# Interface swaps in an antibody Fv against a DUF7673 protein

An arginine on a helix stood out in the binding site of the DUF7673 domain-containing protein from Pseudomonadota: the starting Fv met it with an aspartate and two aliphatic side chains.

Target sequence: MNTAALIQLWNVTQIHQGTSGARAAAGVLLGLYNGSRFPFDLTDLRVLDDSNLEAAMEVMRCDASRCQMEVHAWLNRLTGRHDFGQRFEHLAHEWRRKGKCKREYLDPLSPAHITIAAAAPDDAGDAA

Starting Fv: VH: QITLKESGPTLVKPTQTLTLTCTVSGFSLRPFPVHWIRQPPGKALEWLGVIWANGVTDYNAAFMSRLTITKDNSKNQVVLTMNNMDPVDTATYYCARPAKGQLPFPYWGQGTLVTVSS VL: DIQMTQSPSSLSASVGDRVTITCKASQDIYILLAWYQQKPGKAPKLLIYDRSKRATGVPDRFSGSGYGTDFTFTISSLQPEDIATYFCQQFVNDEYTFGQGTKLEIK

Co-folded model of the target and the binder:
């Protein structure tokens, strides 16, 4: 998995909640997480800027051709947390449909939103 | 009963091409990646490369000019080919695979020692 | 290229002792670290993955901790069958780099 691309795509969903870009990024991640429950409209890729589109395409390429584990399992590893399955269910609830998730997956998160610092920041990839 | 087994020549002359076969049993090869890793005597393990379920390959940059990994899903075999062998390539060669949720290498073959000498 | 450096290179301890081996990464590897046991003439055996999770069938005396660049592997009470060489390994961005190993002997 391209970890920098995955981190970038995840952070878009957390920083800019309610924007069309965050909705499209969430759509990609949810489609990879569970395509049956969360089908993705490919035309939603058109709302991503070039940087976020490149990140989305790279995550999809790695998942399709080099799949080792689920995207939420990667994010658990990148943070040392265990709650990214629940965070994906919250993302689906906030973004699409309140009735698709079991109540136990919607227990409050701490923190409610989380961003992931980049591993090796440069002049184009500031952490935070 | 998940088993991987490396087979091939144990002695190779310098400049020759090494061909090793990893034969798997107890599982279907098709959905799993298989990696090649070597260990020179008394030295650290070195990752060589991987063939993914869909046949895409990735190689360690240090070896990529000499290295080819292929597979035959119907025979449950993964083949390592390494050109222009040198005495420094003397090592035990392993194939390995991940398990679902356990990365990177819960399953290893027993390895095969390949000696490169004149 | 991510380098993994283990300390110590060799270690001698008594049965029942607490054993600690450290591994340092040259770059942030988050928790993408595994620990292996290798006995002479045998393939490596995965003990710890994701920094701290024990592989199937691995006894509770084996544990791991750390985050980022500094990692620790611990045997809480050394057993005679634990004589082996131990390796750390990282796999950030599908790059697989192993530590040089720590040879563990029993007094």
């Amino acid at each position: 998995m391209n970890t920098a691309a995955l981190i970038q795509l995840w952070n878009v969903t957390q920083i800019h909640q309610g924007t069309s870009g965050a909705r499209a990024a969430a759509g990609v991640l949810l489609g990879l997480y569970n395509g049956s429950r969360f089908p993705f409209d490919l035309t939603d890729l058109r709302v991503l800027d070039d940087s976020n589109l490149e990140a989305a395409m790279e995550v999809m390429r790695c998942d399709a051709s080099r799949c080792q584990m689920e995207v939420h399992a990667w994010l658990n590893r990148l943070t040392g947390r265990h709650d990214f399955g629940q965070r994906f269910e919250h993302l689906a609830h906030e973004w699409r449909r309140k009735g698709k998730c079991k109540r136990e997956y919607l227990d409050p998160l701490s923190p409610a939103h989380i961003t992931i610092a980049a591993a090796a920041p440069d002049d184009a990839g500031d952490a935070a | 009963q998940i088993t991987l087994k490396e087979s091939g020549p144990t002695l190779v002359k310098p400049t020759q091409t090494l061909t090793l076969t990893c034969t798997v049993s107890g599982f279907s090869l098709r959905p799993f990646p298989v990696h090649w890793i070597r260990q020179p005597p008394g030295k650290a393990l070195e990752w060589l490369g991987v063939i993914w379920a869909n046949g895409v390959t990735d190689y360690n940059a240090a070896f990529m000019s000499r290295l080819t990994i292929t597979k035959d899903n119907s025979k449950n075999q993964v083949v390592l080919t390494m050109n222009n062998m040198d005495p420094v390539d003397t090592a035990t060669y392993y194939c390995a695979r991940p398990a679902k949720g356990q990365l990177p290498f819960p399953y290893w073959g027993q390895g095969t020692l390949v000696t490169v000498s004149s | 290229d991510i380098q993994m450096t283990q300390s110590p290179s060799s270690l001698s301890a008594s049965v029942g002792d607490r054993v600690t081996i450290t591994c340092k990464a040259s770059q942030d590897i988050y928790i993408l670290l595994a620990w292996y046991q290798q006995k002479p003439g045998k393939a490596p055996k995965l003990l710890i993955y994701d920094r701290s999770k024990r592989a199937t069938g691995v006894p509770d005396r084996f544990s791991g901790s750390g985050y980022g660049t500094d990692f620790t592997f611990t045997i809480s009470s050394l057993q005679p069958e634990d004589i082996a060489t131990y390796f750390c390994q990282q796999f950030v961005n599908d790059e697989y780099t192993f530590g040089q190993g720590t040879k563990l002997e029993i007094k």

All structures and binding effects described here were computed, not measured. Binder residues are labelled VH or VL and numbered sequentially along each chain; unlabelled residues belong to the target. Each design was built on and compared with the incumbent, the best design up to that point.

## VH p.Trp52Ser and VL p.Leu32Val

This pair was predicted to be severely damaging. VH Trp52 had rested against Arg66 and Gln68, and VL Leu32 against Trp74 and Arg77. With both shortened, no reliable complex emerged. Lost packing was a plausible cause, though neither swap could be blamed individually.

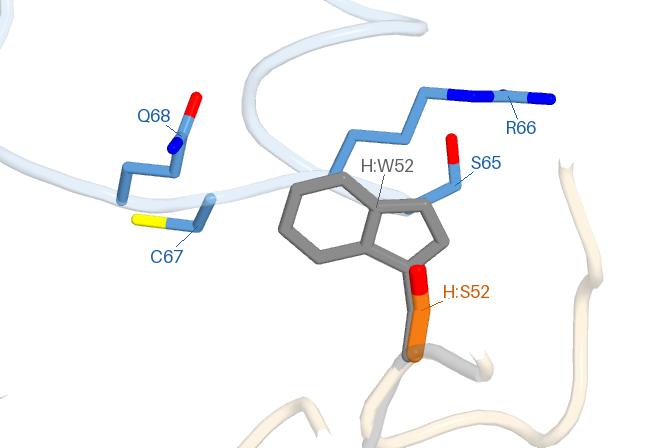
VH p.Trp52Ser overlaid on the earlier pose, with the old side chain gray, the new one orange and target Ser65 to Gln68 blue. In every panel, a dashed line is a polar contact in that particular model; only those that persist from model to model count as bonds in the text.

## VL p.Phe91Val

The swap was predicted to be tolerated and was not retained. The CDR-L3 phenylalanine had lain against Trp74, whereas valine made no lasting contact, suggesting that this aromatic pairing contributed little.

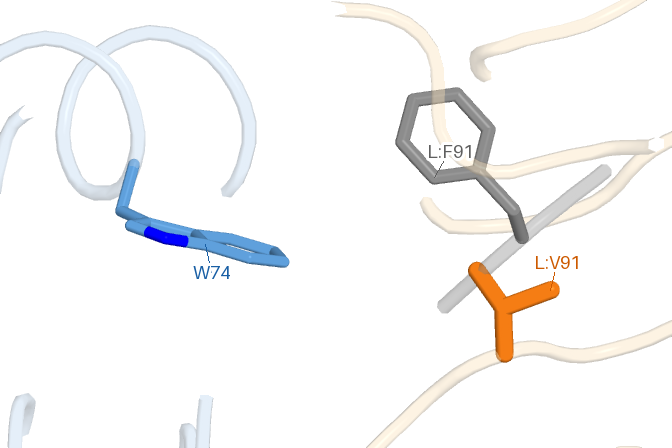
VL p.Phe91Val beside target Trp74.

## VH p.Asn54Asp, VL p.Tyr30Ala and VL p.Asp94Lys

Predicted affinity decreased sharply. VL Tyr30 had covered Ile7 and Leu78 and hydrogen-bonded to the Ala119 backbone, VL Asp94 had bonded to the Met1 backbone, and VH Asn54 had only grazed Ala64 and Ser65. The variant could not be placed reliably. Removing the ring or altering the charges could each have been responsible.

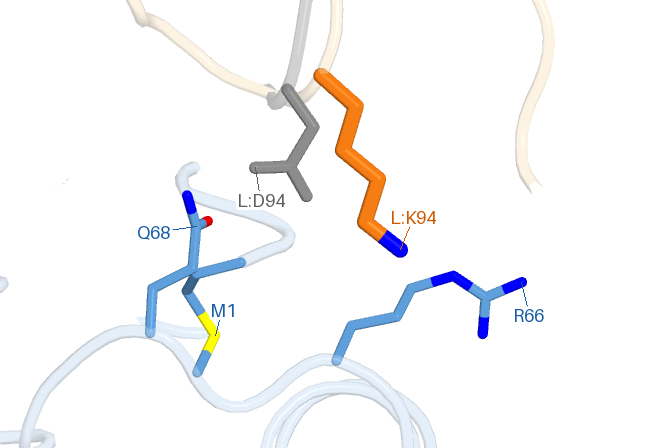
VL p.Asp94Lys overlaid on the earlier pose, with target Met1, Arg66 and Gln68.

## VL p.Asp94Asn

Predicted affinity was essentially unchanged, and the starting Fv remained the incumbent. Asparagine preserved the hydrogen bond to the Met1 backbone and also leaned on that residue, so the negative charge appeared dispensable.

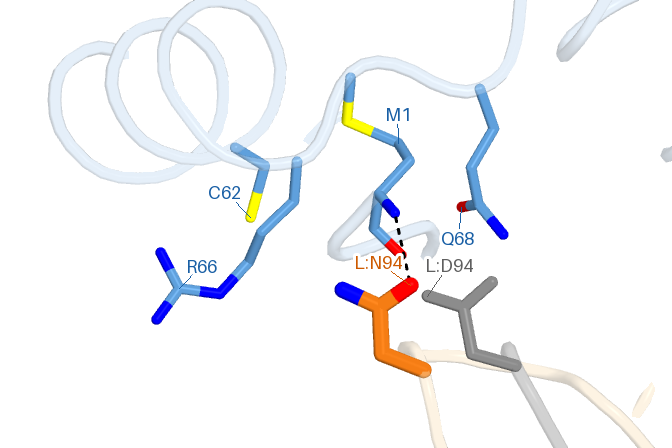
VL p.Asp94Asn with target Met1, Cys62, Arg66 and Gln68.

## VH p.Pro33Gly and VL p.Asn93Ser

This design was predicted to bind much more weakly. VL Asn93 had hydrogen-bonded to the backbone and side chain of Thr3, while VH Pro33 had no persistent contact. No dependable pose remained. Serine may have been too short for those bonds, or glycine may have loosened CDR-H1.

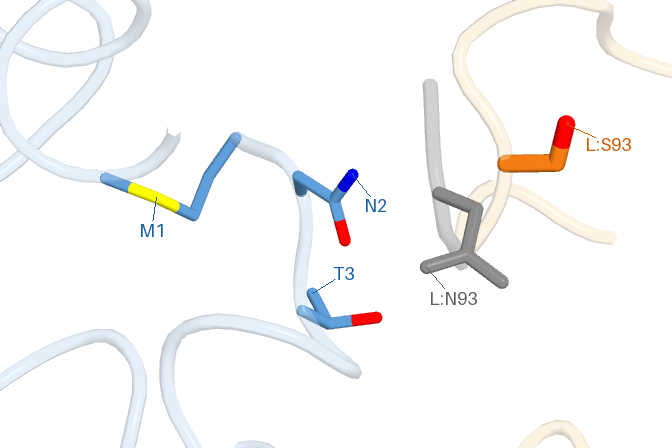
VL p.Asn93Ser near target Met1, Asn2 and Thr3.

## VH p.Leu103Pro

Proline was predicted to be tolerated, leaving the incumbent in place. Leucine's packing against Gln68 and Met69 gave way to a hydrogen bond from the CDR-H3 backbone to Arg77. The pose shifted and VH Gln102 reached Met69, so gains and losses may have cancelled.

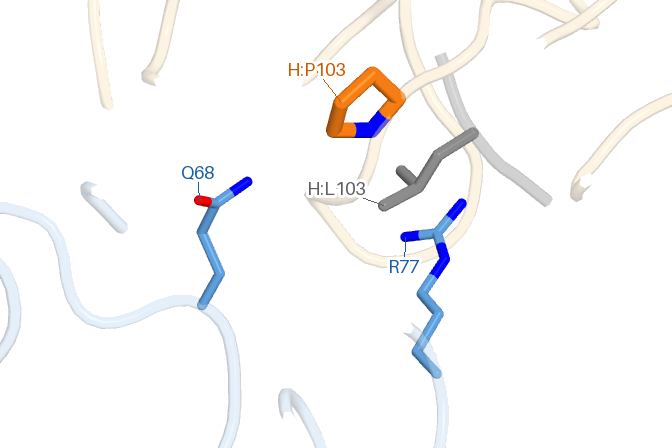
VH p.Leu103Pro near target Gln68 and Arg77, with the old binder overlaid on the new pose.

## VL p.Ile31Leu

This swap was predicted to be advantageous and gave a new incumbent. Isoleucine had touched Arg77; leucine instead settled against Leu78 and Thr79 as the pose moved. VH Gly101 and VH Leu103 picked up Arg77, and VL Asp28 reached Ala118, while VL Leu32 left Trp74 and VL Tyr67 lost its bond to the Leu78 backbone. Branching farther from the backbone probably suited this end of the helix.

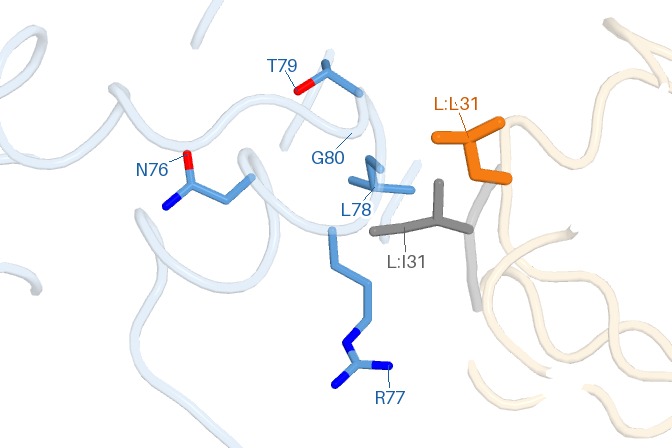
VL p.Ile31Leu against target Asn76 to Gly80.

## VL p.Phe91Glu and VL p.Val92Phe

Predicted affinity increased, and both swaps were carried forward. VL Glu91 exchanged the Trp74 contact for a salt bridge to Arg77. Where VL Val92 had only brushed Thr3, phenylalanine spread across Thr3, Ala4, Ile7 and Leu78. Charge pairing and burial of a largely nonpolar patch could both have helped, but their shares were not separated.

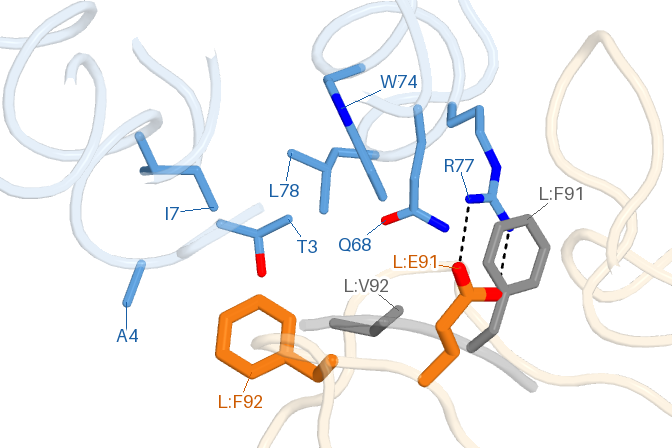
VL p.Phe91Glu and VL p.Val92Phe with target Thr3, Ala4, Ile7, Trp74, Arg77 and Leu78.

## VL p.Tyr30Leu, VL p.Leu32Gln and VL p.Asn93Ile

Together these were predicted to be damaging. VL Tyr30 had by then spanned Ile7, Leu78 and Ile116 to Ala118; leucine kept only Leu78 and Ala118. VL Ile93 lost asparagine's hydrogen bonds to Thr3 and Ala4. VL Gln32 stayed on Leu78 and traded Arg77 packing for a bond to its backbone. The pose shifted, and VH Gln102 lost Met69 and Arg77. The losses apparently outweighed the new bonding.

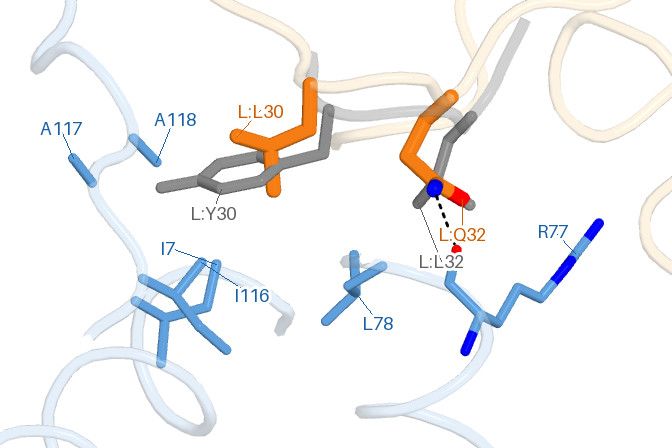
VL p.Tyr30Leu and VL p.Leu32Gln near target Ile7, Arg77, Leu78 and Ile116 to Ala118, with the old binder overlaid on the new pose.

## VL p.Asp94Asn on the updated incumbent

The swap was again predicted to be tolerated and was not kept. Acid and amide alike rested on Met1 and bonded to its backbone, which suggested that either could serve.

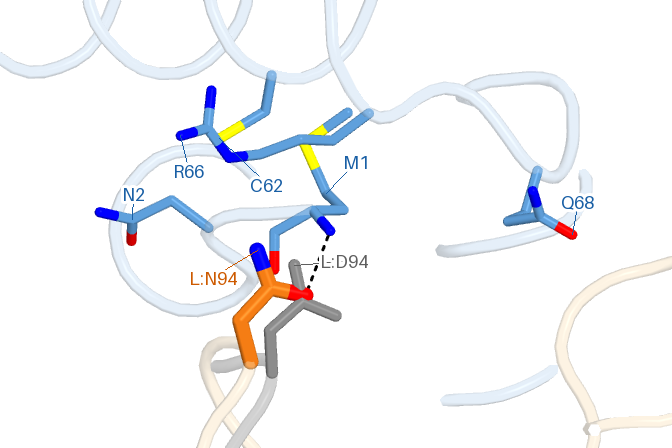
VL p.Asp94Asn beside target Met1, Asn2, Arg66 and Gln68.

## VL p.Tyr30Glu

This single swap caused a large decrease in predicted affinity. Tyrosine had linked Ile7 and Leu78 with the loop from Ile116 to Ala118, and glutamate left no credible pose. A carboxylate is costly to bury and probably could not replace a broad ring on this nonpolar surface.

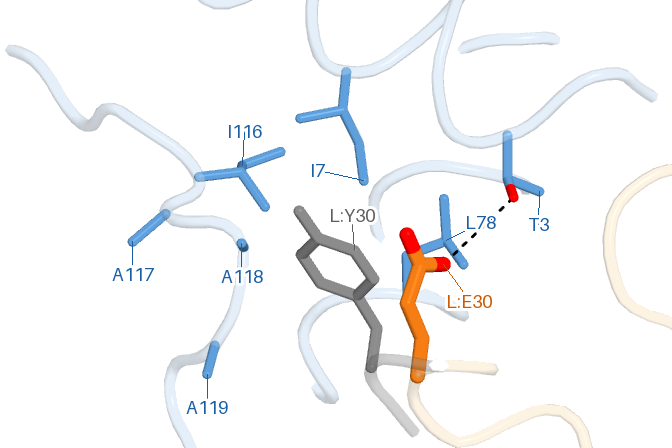
VL p.Tyr30Glu among target Ile7, Leu78 and Ile116 to Ala119.

## VH p.Trp52Asn, VH p.Val56Gln and VH p.Gln102Trp

The design was predicted to bind more weakly. VH Asn52 kept Arg66 but lost Gln68, and VH Trp102 kept Met69 and Arg77 but lost Trp74. Closer contact with Ser65 through VH Gln56 and a new salt bridge from VL Asp94 to Arg66 apparently did not compensate.

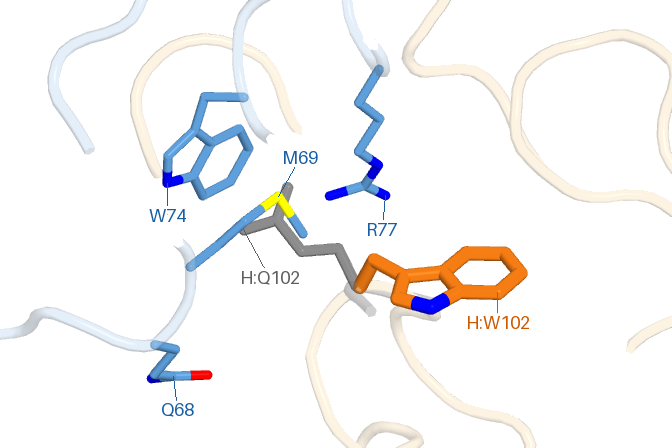
VH p.Gln102Trp with target Gln68, Met69, Trp74 and Arg77.

## VH p.Gly101Glu, VH p.Gln102Glu and VH p.Leu103Pro

This design was predicted to bind more tightly and became the incumbent. VH Pro103 lay against Arg77, whereas the leucine no longer had a stable contact, and VL Asp94 gained a hydrogen bond to Gln68. Neither glutamate engaged the target consistently, although VH Gln102 had contacted Met69, Trp74 and Arg77. The contacts did not fully explain the gain. Proline alone had been neutral earlier, so the altered context, loop shape or longer-range attraction may have mattered.

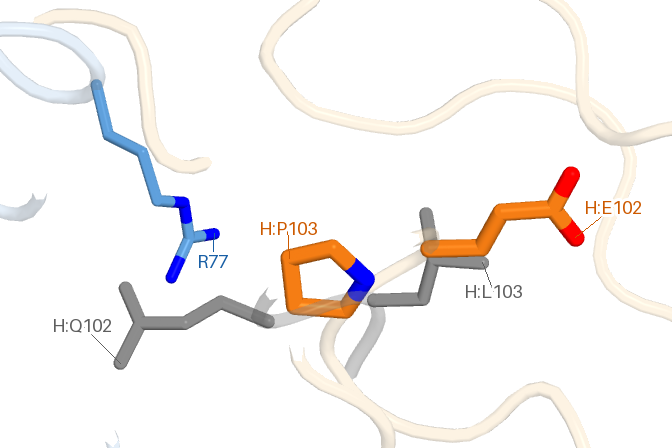
VH p.Gln102Glu and VH p.Leu103Pro near target Arg77, with the old binder overlaid on the new pose.

## VH p.Trp52Tyr and VL p.Phe92Val

Predicted affinity decreased. VH Tyr52 retained the contacts with Arg66 and Gln68, but VL Val92 gave up Ala4, Ile7 and Leu78 and scarcely reached Thr3. VL Asp94 also lost its bond to Gln68. The contacts pointed toward the missing phenylalanine, without excluding a cost from the VH swap.

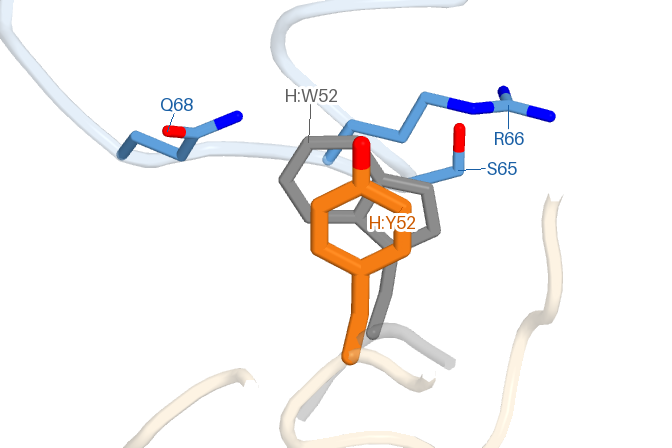
VH p.Trp52Tyr beside target Ser65, Arg66 and Gln68.

## VL p.Leu31Ile, VL p.Leu32Ile and VL p.Asp94Asn

The combination was predicted to be damaging. VL Ile31 exchanged Thr79 for Arg77, VL Ile32 kept leucine's partners, and VL Asn94 held Met1 but lost Gln68. VL Tyr30 also left Leu78, and VL Asn93 lost its bond to the Thr3 side chain. Adjacent beta-branched residues may have disturbed CDR-L1, though the cause was not isolated.

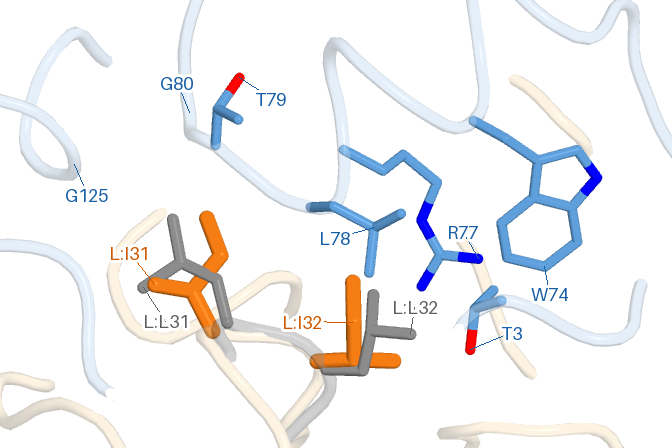
VL p.Leu31Ile and VL p.Leu32Ile near target Trp74, Arg77, Leu78 and Thr79.

## VL p.Ser52Arg

Arginine was predicted to be tolerated, and the incumbent stood. Serine's hydrogen bond to Asp126 was replaced by packing and salt bridges with Asp123 and Asp126. These lay near the target's C terminus, where mobility and solvent exposure may have limited their value.

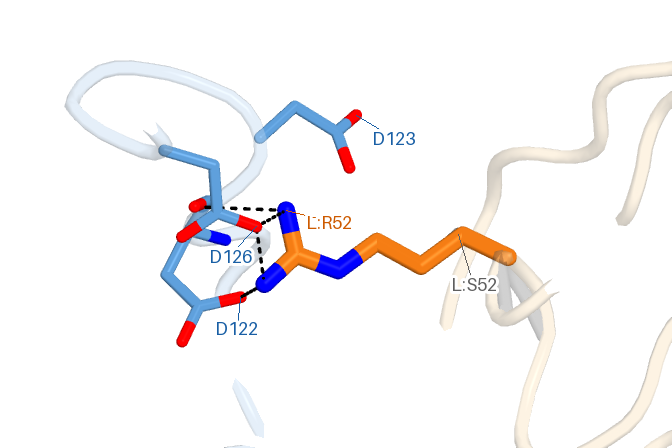
VL p.Ser52Arg with target Asp122, Asp123 and Asp126.

## The best design and what the target favored

The best design carried VH p.Gly101Glu, VH p.Gln102Glu, VH p.Leu103Pro, VL p.Ile31Leu, VL p.Phe91Glu and VL p.Val92Phe. It was predicted to bind far more tightly than the starting Fv, with a confidently modelled interface.

Final Fv: VH: QITLKESGPTLVKPTQTLTLTCTVSGFSLRPFPVHWIRQPPGKALEWLGVIWANGVTDYNAAFMSRLTITKDNSKNQVVLTMNNMDPVDTATYYCARPAKEEPPFPYWGQGTLVTVSS VL: DIQMTQSPSSLSASVGDRVTITCKASQDIYLLLAWYQQKPGKAPKLLIYDRSKRATGVPDRFSGSGYGTDFTFTISSLQPEDIATYFCQQEFNDEYTFGQGTKLEIK

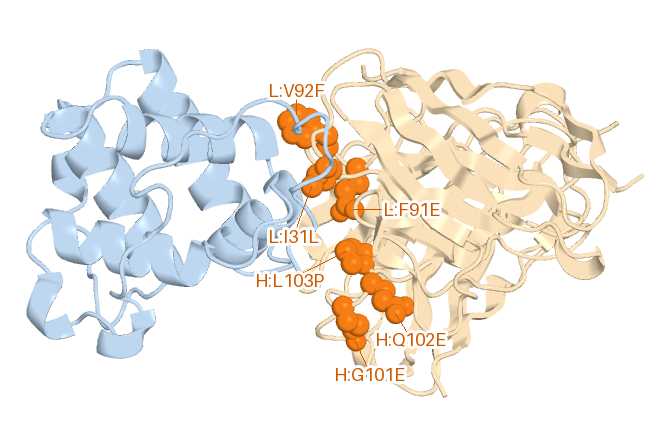
The final complex, with the target pale blue, the binder pale orange and side chains changed from the start as orange spheres.

The predictions favored aromatic rings at VL positions 30 and 92 over the nonpolar patch around Ile7 and Leu78, with leucines at VL 31 and 32 along the helix end. Arg77 was best served by the acids VL Asp50 and VL Glu91, alongside VH Pro103 in an acidic CDR-H3. Hydrogen bonds from VL Asn93 and VL Asp94 held the target's N terminus, while VH Trp52 and VH Asp58 met Arg66 with a large ring and a negative charge. Several of these preferences rested on combined swaps, and VL Asp50 and VH Asp58 were never varied.

The clearest thing to avoid was glutamate at VL 30. Combinations that shrank VL 30, VL 92 or VH 52, replaced VL Asn93, or put isoleucine at both VL 31 and 32 were also disfavored. Extra salt bridges from VL 52 to the acidic tail brought no predicted benefit.